# Tuning an antibody Fv against a DUF4258 protein

The target is a bacterial DUF4258 domain-containing protein: MEHFYRDVPGLGNVAVSRHAQEQMQKGDISESLFQKVLLSPTGSDIPDGQDVIWREREGIRIVILIDPTPNRGAKLVKTVYRVQQQASAHR

The starting Fv, with heavy (HC) and light (LC) chains each numbered sequentially: VH: QVQLVQSEAEVKKPGSSVKVSCKASGGNFSRDIFSWVRQAPGQGLEWMGGINLAYGFINYAQKFQGRVTITADKSTSTAYMELSSLRSEDTAVYYCARRESSEGGTYYTRKEYWGQGTLVTVSS VL: DIQMTQSPSSLSASVGDRVTITCRASQSDISIVNWYQQKPGKAPKLLIYADEKLQSGVPSRFSGSGSGTDFTLTISSLQPEDFATYYCQQSVNGQYTFGQGTKVEIK

Modelled complex:
Amino acid sequence: MEHFYRDVPGLGNVAVSRHAQEQMQKGDISESLFQKVLLSPTGSDIPDGQDVIWREREGIRIVILIDPTPNRGAKLVKTVYRVQQQASAHR
Amino acid sequence: QVQLVQSEAEVKKPGSSVKVSCKASGGNFSRDIFSWVRQAPGQGLEWMGGINLAYGFINYAQKFQGRVTITADKSTSTAYMELSSLRSEDTAVYYCARRESSEGGTYYTRKEYWGQGTLVTVSS
Amino acid sequence: DIQMTQSPSSLSASVGDRVTITCRASQSDISIVNWYQQKPGKAPKLLIYADEKLQSGVPSRFSGSGSGTDFTLTISSLQPEDFATYYCQQSVNGQYTFGQGTKVEIK
Repeated sequence: MEHFYRDVPGLGNVAVSRHAQEQMQKGDISESLFQKVLLSPTGSDIPDGQDVIWREREGIRIVILIDPTPNRGAKLVKTVYRVQQQASAHR
Repeated sequence: QVQLVQSEAEVKKPGSSVKVSCKASGGNFSRDIFSWVRQAPGQGLEWMGGINLAYGFINYAQKFQGRVTITADKSTSTAYMELSSLRSEDTAVYYCARRESSEGGTYYTRKEYWGQGTLVTVSS
Repeated sequence: DIQMTQSPSSLSASVGDRVTITCRASQSDISIVNWYQQKPGKAPKLLIYADEKLQSGVPSRFSGSGSGTDFTLTISSLQPEDFATYYCQQSVNGQYTFGQGTKVEIK
């Protein structure tokens, strides 16, 4: 699975955390679905506080820390999950 | 050099409002995140809310929703926090904190700066 | 109205000791945890952000770890300048909540 993306619309560099990769496996979220949602145009990004956005399409939510990291300024995908009630039960 | 200078200490009566200012210098004010945190005497830290100027996000702690207003004036590089309907338990030091956006600087060495704090005393 | 439970509330330790401070969030695997140091009469200072990332200029004896609901700040070899109160801060669903603090006293 690709762990690092360049030129992501609205975000630039994006890294995928190990936790997010594990959550995609548990939720049966394919890499192609993840990439489709991650790389979509930014028109539906949802703010969550001061430094988190949700990029949400196709029944999944990508939770992104928009604060850049030492890894080439990449924003971090903290987690990914399906957006119905399943995400809240999964803690 | 990034600096944050807050307004002077204030003494207020219950039921009034206070507006604390946080003047920023250096960096790119219009792309930064400003947070407000208070600390009652001898107590811990309490987040009140913040504003992300790069994205236009404003967010308040649920405890203060309806009483707190956070604003910024780009022309004077000043962030503000106003707390209304003051009570004695609002007596605290009020801090502003500034976090630089990645687009505005060297993001790991100068990420977060704090003002000196503003003591607000609420007494009858 | 999410509570972070920080423990211990205070501790005394000798120079050179390994110190561990823990925070437990009430729920959610989307928590982001930061750690702050505050000395008397001073503003807080960010030590660790995004669970484990060391802030620039912070000595490498400080480290953060954890995921889900359990988070730890470790000082591998306590120094005299580490006398302070330490706070965790959780970010969940747009709400930022500090733990109640851990006062570290040097013997």

Every structure and outcome here comes from computational prediction, with no experiment behind it.

## HC CDR2 and the light-chain loops

HC F57Y ranks worse than the starting design, which is the first template. The phenylalanine lies against target P47, Q50 and I53. Tyrosine adds only a hydroxyl, but the variant cannot be placed reliably on the target, so the contacts offer no explanation.

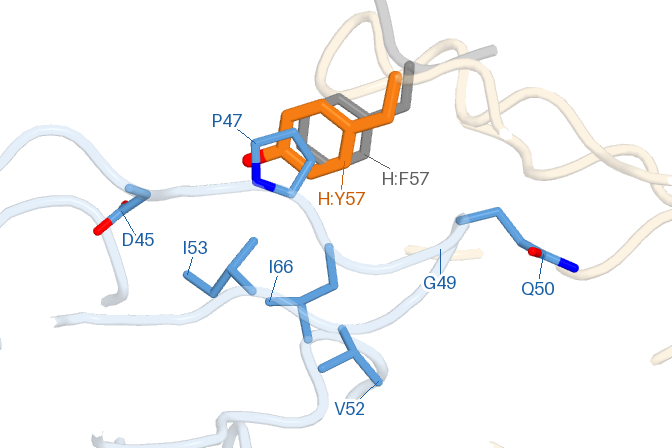
HC F57Y, with the old side chain in gray, the new one in orange, and target residues including P47, Q50 and I53 in blue. The close-ups each come from a single predicted structure, whose polar contacts are dashed; some don't hold up in repeat predictions, and the text doesn't count them.

LC I32F/Y96W also comes out behind in the prediction. In the template, LC I32 touches target L65, while LC Y96 rests on target Q50 and hydrogen-bonds to its backbone and to target D51. The variant has no trustworthy pose. Both changes add bulk and one removes a bonding hydroxyl, so either could be responsible.

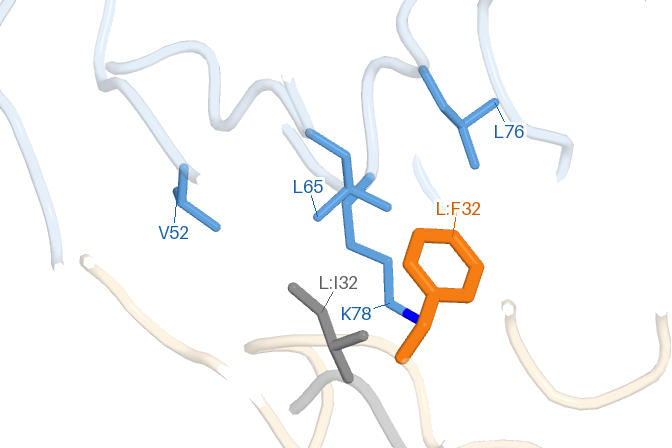
LC I32F laid onto the template's pose, near target V52, L65, L76 and K78.

For LC D29I/K53F, the predicted effect is large and positive, and this variant becomes the template. LC K53 has no stable partner, whereas the phenylalanine packs against target T69 and P70. Nearby, LC Y49 gains a hydrogen bond to the backbone of target P68. Farther off, HC Y55 reaches target I53, and LC Y96 bonds to the backbone of target D51.

LC position 29 only grazes the target before and after. Since aromatic rings sit well on proline, LC F53 is the likelier contributor, though this pair cannot separate the two changes.

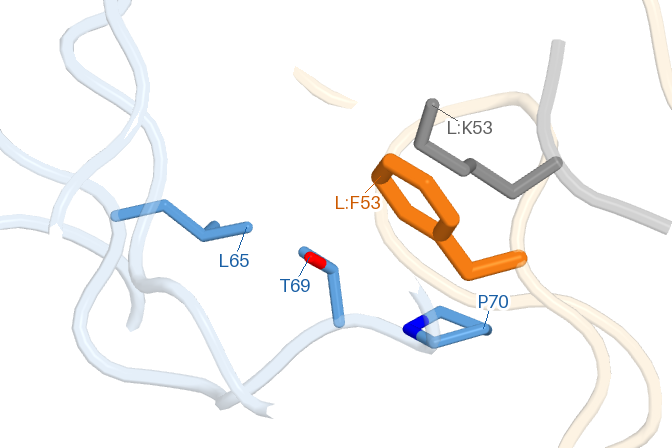
LC K53F beside target L65, T69 and P70.

## Around target Q50 and D51

HC G50R/Y108I is strongly disfavored by the calculation. HC G50 sits at the edge of contact with target Q50, and HC Y108 leans on target R72. No reliable complex emerges for the variant. Arginine may not fit where glycine was, or isoleucine may be a poor substitute for a flat ring against the target's arginine.

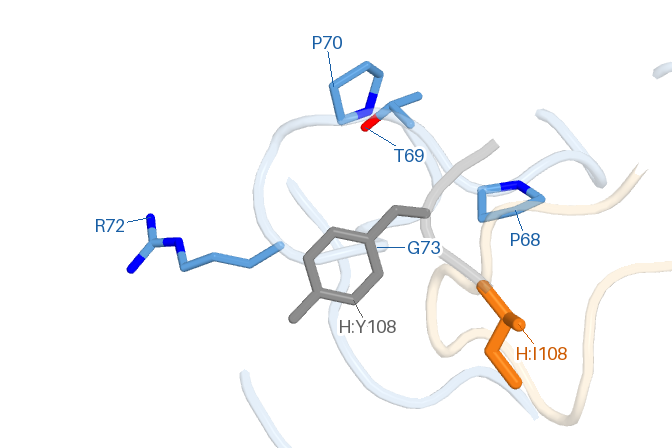
HC Y108I laid onto the template's pose, with target P68, T69, P70, R72 and G73.

HC N59V with LC I32Y ranks about level with the template and is not kept. The valine packs against target Q50, which the asparagine only brushes. LC I32 already touches target D51, and the tyrosine adds a hydrogen bond there and contact with target V52. The backbone of HC F34 also bonds to target Q50. These extra contacts bring no net gain, perhaps because burying polar groups costs them their bonds to water.

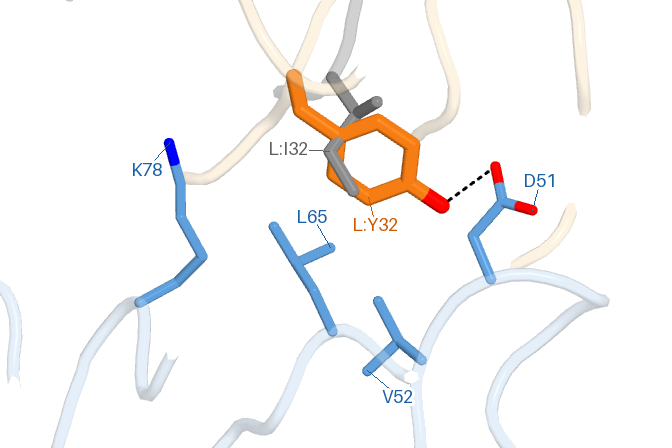
LC I32Y among target D51, V52, L65 and K78.

## LC CDR2 and target P70

LC F53G ranks far worse. Without the ring, packing on target T69 and P70 dwindles to a faint contact with the proline. The pose shifts: HC Y55 leaves target I53, while new contacts form, including HC F57 on target I66 and LC I32 on target L65. This single change shows that the template depends on LC F53, probably for its packing, although glycine may also loosen the loop.

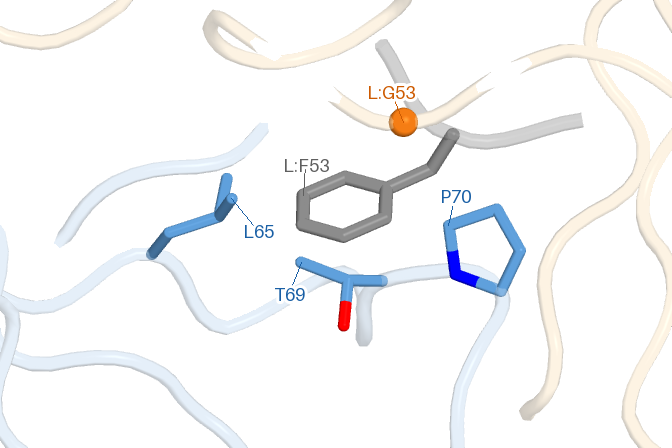
LC F53G next to target L65, T69 and P70.

## The residues facing target D51 and D67

HC R99N/S102Y comes out far behind. HC R99 forms salt bridges with target D51 and D67 and a hydrogen bond to the backbone of target Q50, and HC S102 touches target P68. Neither replacement holds a steady contact. The binder shifts, costing LC Y49 its bond to target P68 and LC F53 its contact with target T69. A short, neutral asparagine cannot pair with both acids, which is a plausible cause, but the added tyrosine may contribute.

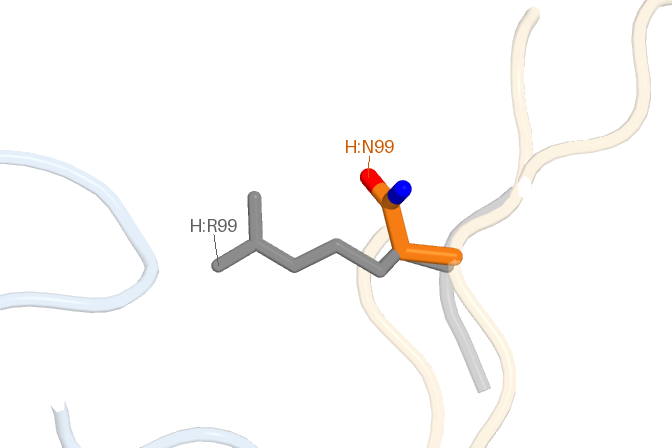
HC R99N, with the old binder laid onto the new pose and no target residue close enough to draw.

The predicted effect of HC F57Q/R99W is strongly negative. One change removes the ring lying on target P47 and G49, and the other puts a bulky, neutral ring where arginine pairs with target D51 and D67. With no dependable pose, lost packing and lost charge both remain possible reasons.

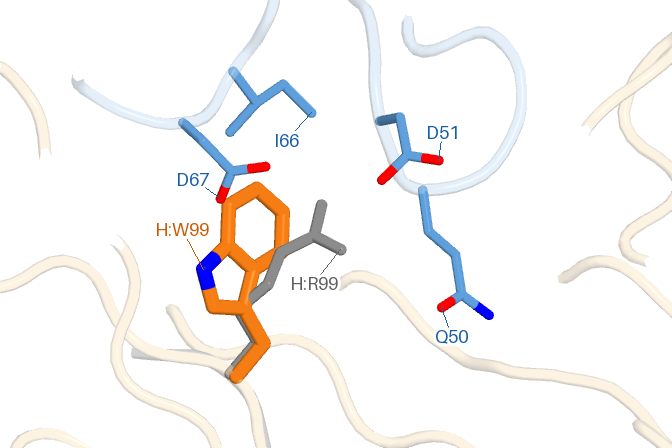
HC R99W laid onto the template's pose, with target Q50, D51, I66 and D67.

HC R110Y with LC Y49R ranks worse. HC R110 also bridges target D51 and D67, and tyrosine keeps only the packing on the latter. At framework position LC 49, arginine retains the bond to the backbone of target P68 but loses the ring's contact with target D67. HC Y55 also leaves target I53. The binder's net charge is unchanged, which suggests that the placement of the charge matters.

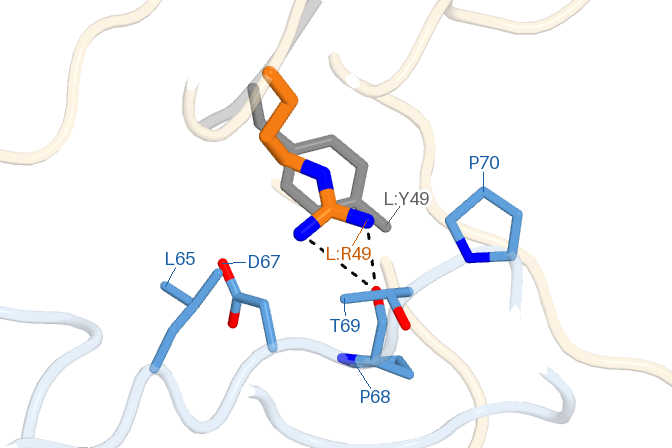
LC Y49R beside target L65 and the loop from D67 to P70.

On its own, LC Y49D is disfavored by the calculation. The aspartate touches and hydrogen-bonds to target T69, giving up the tyrosine's contacts with target D67 and P68. The pose moves, and although HC Y107 gains a bond to target D67, HC R99 loses its salt bridge there. Losing the ring probably hurts, and a negative charge near the target's aspartate may add repulsion.

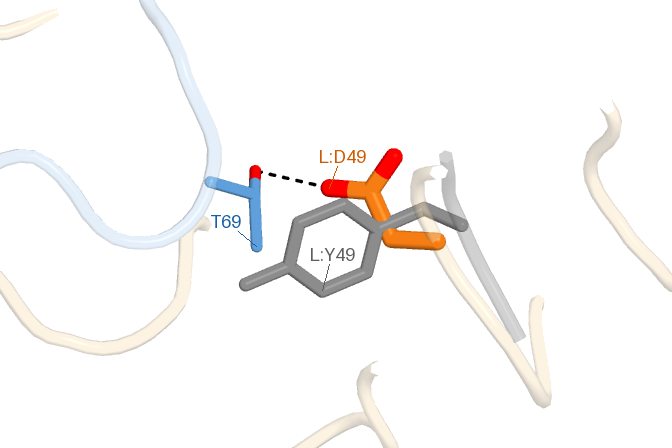
LC Y49D near target T69, with the old binder laid onto the new pose.

HC R99P with LC Y96V falls far behind in the prediction. Both original residues grip target Q50 and D51, with LC Y96 bonding to both backbones and to the aspartate's side chain. Proline and valine side chains offer neither charge nor hydrogen bonds, and proline may also distort HC CDR3. This is inference, since the variant cannot be placed with confidence.

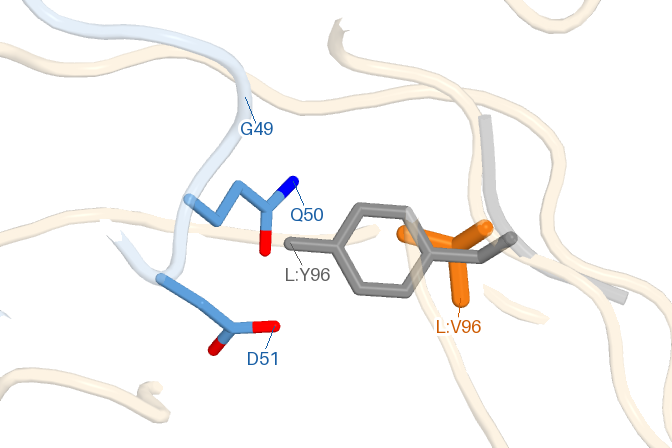
LC Y96V laid onto the template's pose, with target G49, Q50 and D51.

## Along the target's P47–D51 and I66–P70 loops

HC Y107R with LC G94R leaves the ranking essentially unchanged, so the template stays. HC position 107 only skims target P68 and G73 with either residue. LC R94 turns glycine's marginal contact with target D48 and G49 into real packing and adds a salt bridge to that aspartate. However, LC Y96 loses its hold on target D51, so the gain and the loss may cancel.

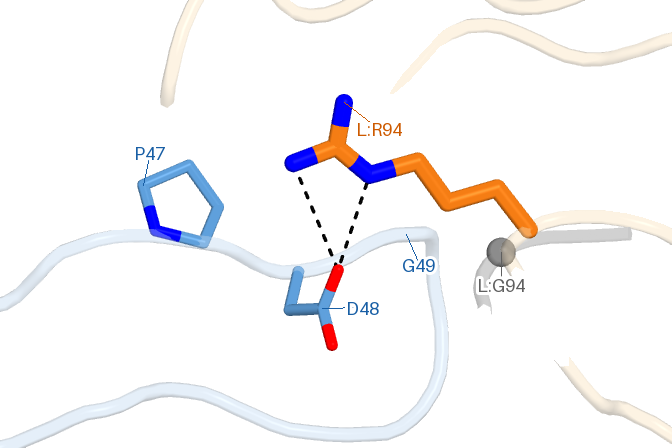
LC G94R beside target P47, D48 and G49.

HC S35T ranks better and is carried into the template. Neither residue makes a steady target contact in this background, so the contacts do not explain the result. The extra methyl group might improve packing within the antibody.

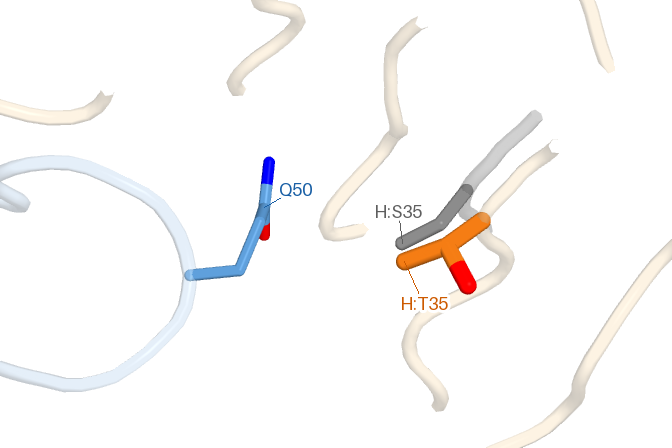
HC S35T, shown with target Q50.

HC T35S/F57Y ranks about even with that new template and is not adopted. HC position 35 still has no stable target partner. HC Y57 keeps the phenylalanine's packing on target P47, G49 and Q50 and adds a hydrogen bond to the backbone of target G49, while HC Y108 gains contact with target G73. Since the variant undoes a favorable change without falling behind, the tyrosine may be compensating.

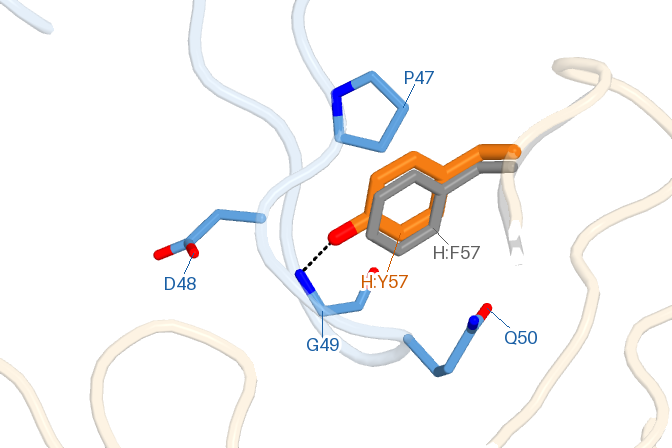
HC F57Y against target P47, D48, G49 and Q50.

For HC Y108R with LC Y49R, the predicted effect is negative. HC position 108 loses its packing on target R72 and is left grazing target P68. LC R49 keeps the backbone bond to target P68 and this time forms a salt bridge with target D67. Contacts in HC CDR2 also rearrange, with HC Y55 trading target P47 and I53 for I66. The new salt bridge apparently cannot cover the losses, and an arginine near target R72 may be repelled.

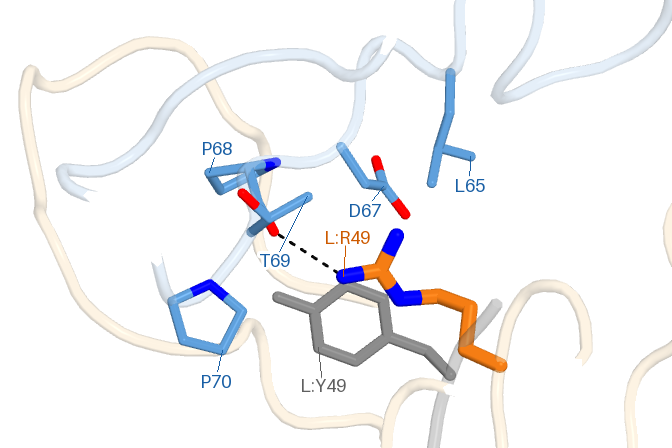
LC Y49R with target L65, D67, P68, T69 and P70.

HC N52I/F57Y comes out ahead and becomes the template. HC N52 hardly reaches target Q50 and I66, whereas isoleucine settles against target P47 and Q50. HC Y57 stays on target P47 and G49 and again bonds to the glycine's backbone, though the ring no longer packs on target Q50. Elsewhere, HC Y108 gains target G73, HC T109 gains target P70 and LC I32 gains target V52, while HC G50 loses a backbone bond to target Q50.

A nonpolar side chain on the target's proline and a hydroxyl at its backbone make chemical sense together, but neither change can take sole credit. HC F57Y alone ranks worse in the starting design, so its value appears to depend on context.

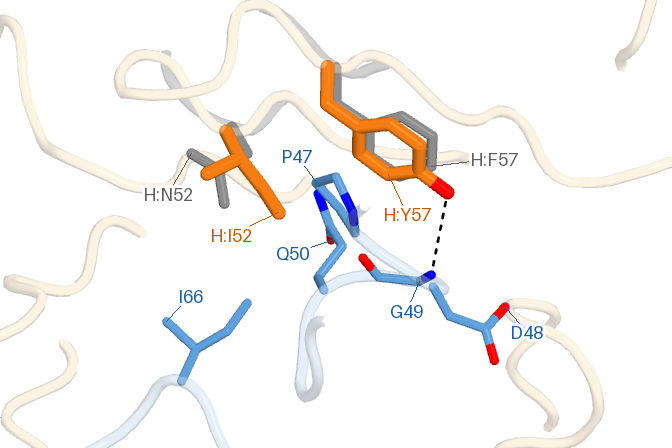
HC N52I/F57Y with target P47, D48, G49, Q50 and I66.

## The whole interface

The best design carries HC S35T/N52I/F57Y and LC D29I/K53F. It ranks far better than the start, and its interface is predicted with confidence.

Its sequence is: VH: QVQLVQSEAEVKKPGSSVKVSCKASGGNFSRDIFTWVRQAPGQGLEWMGGIILAYGYINYAQKFQGRVTITADKSTSTAYMELSSLRSEDTAVYYCARRESSEGGTYYTRKEYWGQGTLVTVSS VL: DIQMTQSPSSLSASVGDRVTITCRASQSIISIVNWYQQKPGKAPKLLIYADEFLQSGVPSRFSGSGSGTDFTLTISSLQPEDFATYYCQQSVNGQYTFGQGTKVEIK

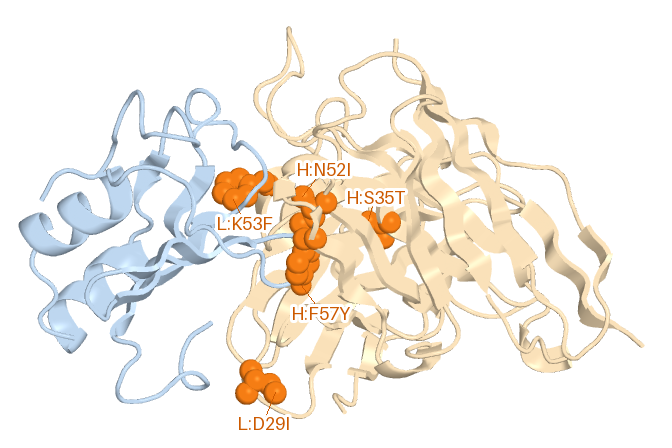
The final complex, with the target in pale blue, the binder in pale orange, and side chains that differ from the start as orange spheres.

At the center, the predictions favor arginines at HC 99 and HC 110 to pair with target D51 and D67, and a tyrosine at LC 96 to hydrogen-bond with target Q50 and D51. Every variant replacing one of these ranks worse, although each also carries a second change.

On either side, they favor rings and nonpolar side chains against the target's proline-containing loops. LC F53 covers target T69, P70 and L76, and LC Y49 holds target D67 and P68, with single changes supporting both. HC Y108 lies along target R72 and G73. Around target P47, the preferred set is HC I52, Y55 and Y57. Threonine is favored over serine at HC 35, even without a steady target contact.

The calculations argue against stripping away these rings, neutralizing the central arginines, or putting an acid at LC 49. They also give no reason to chase a new salt bridge or hydrogen bond when it comes at the expense of existing contacts with target D51 and D67.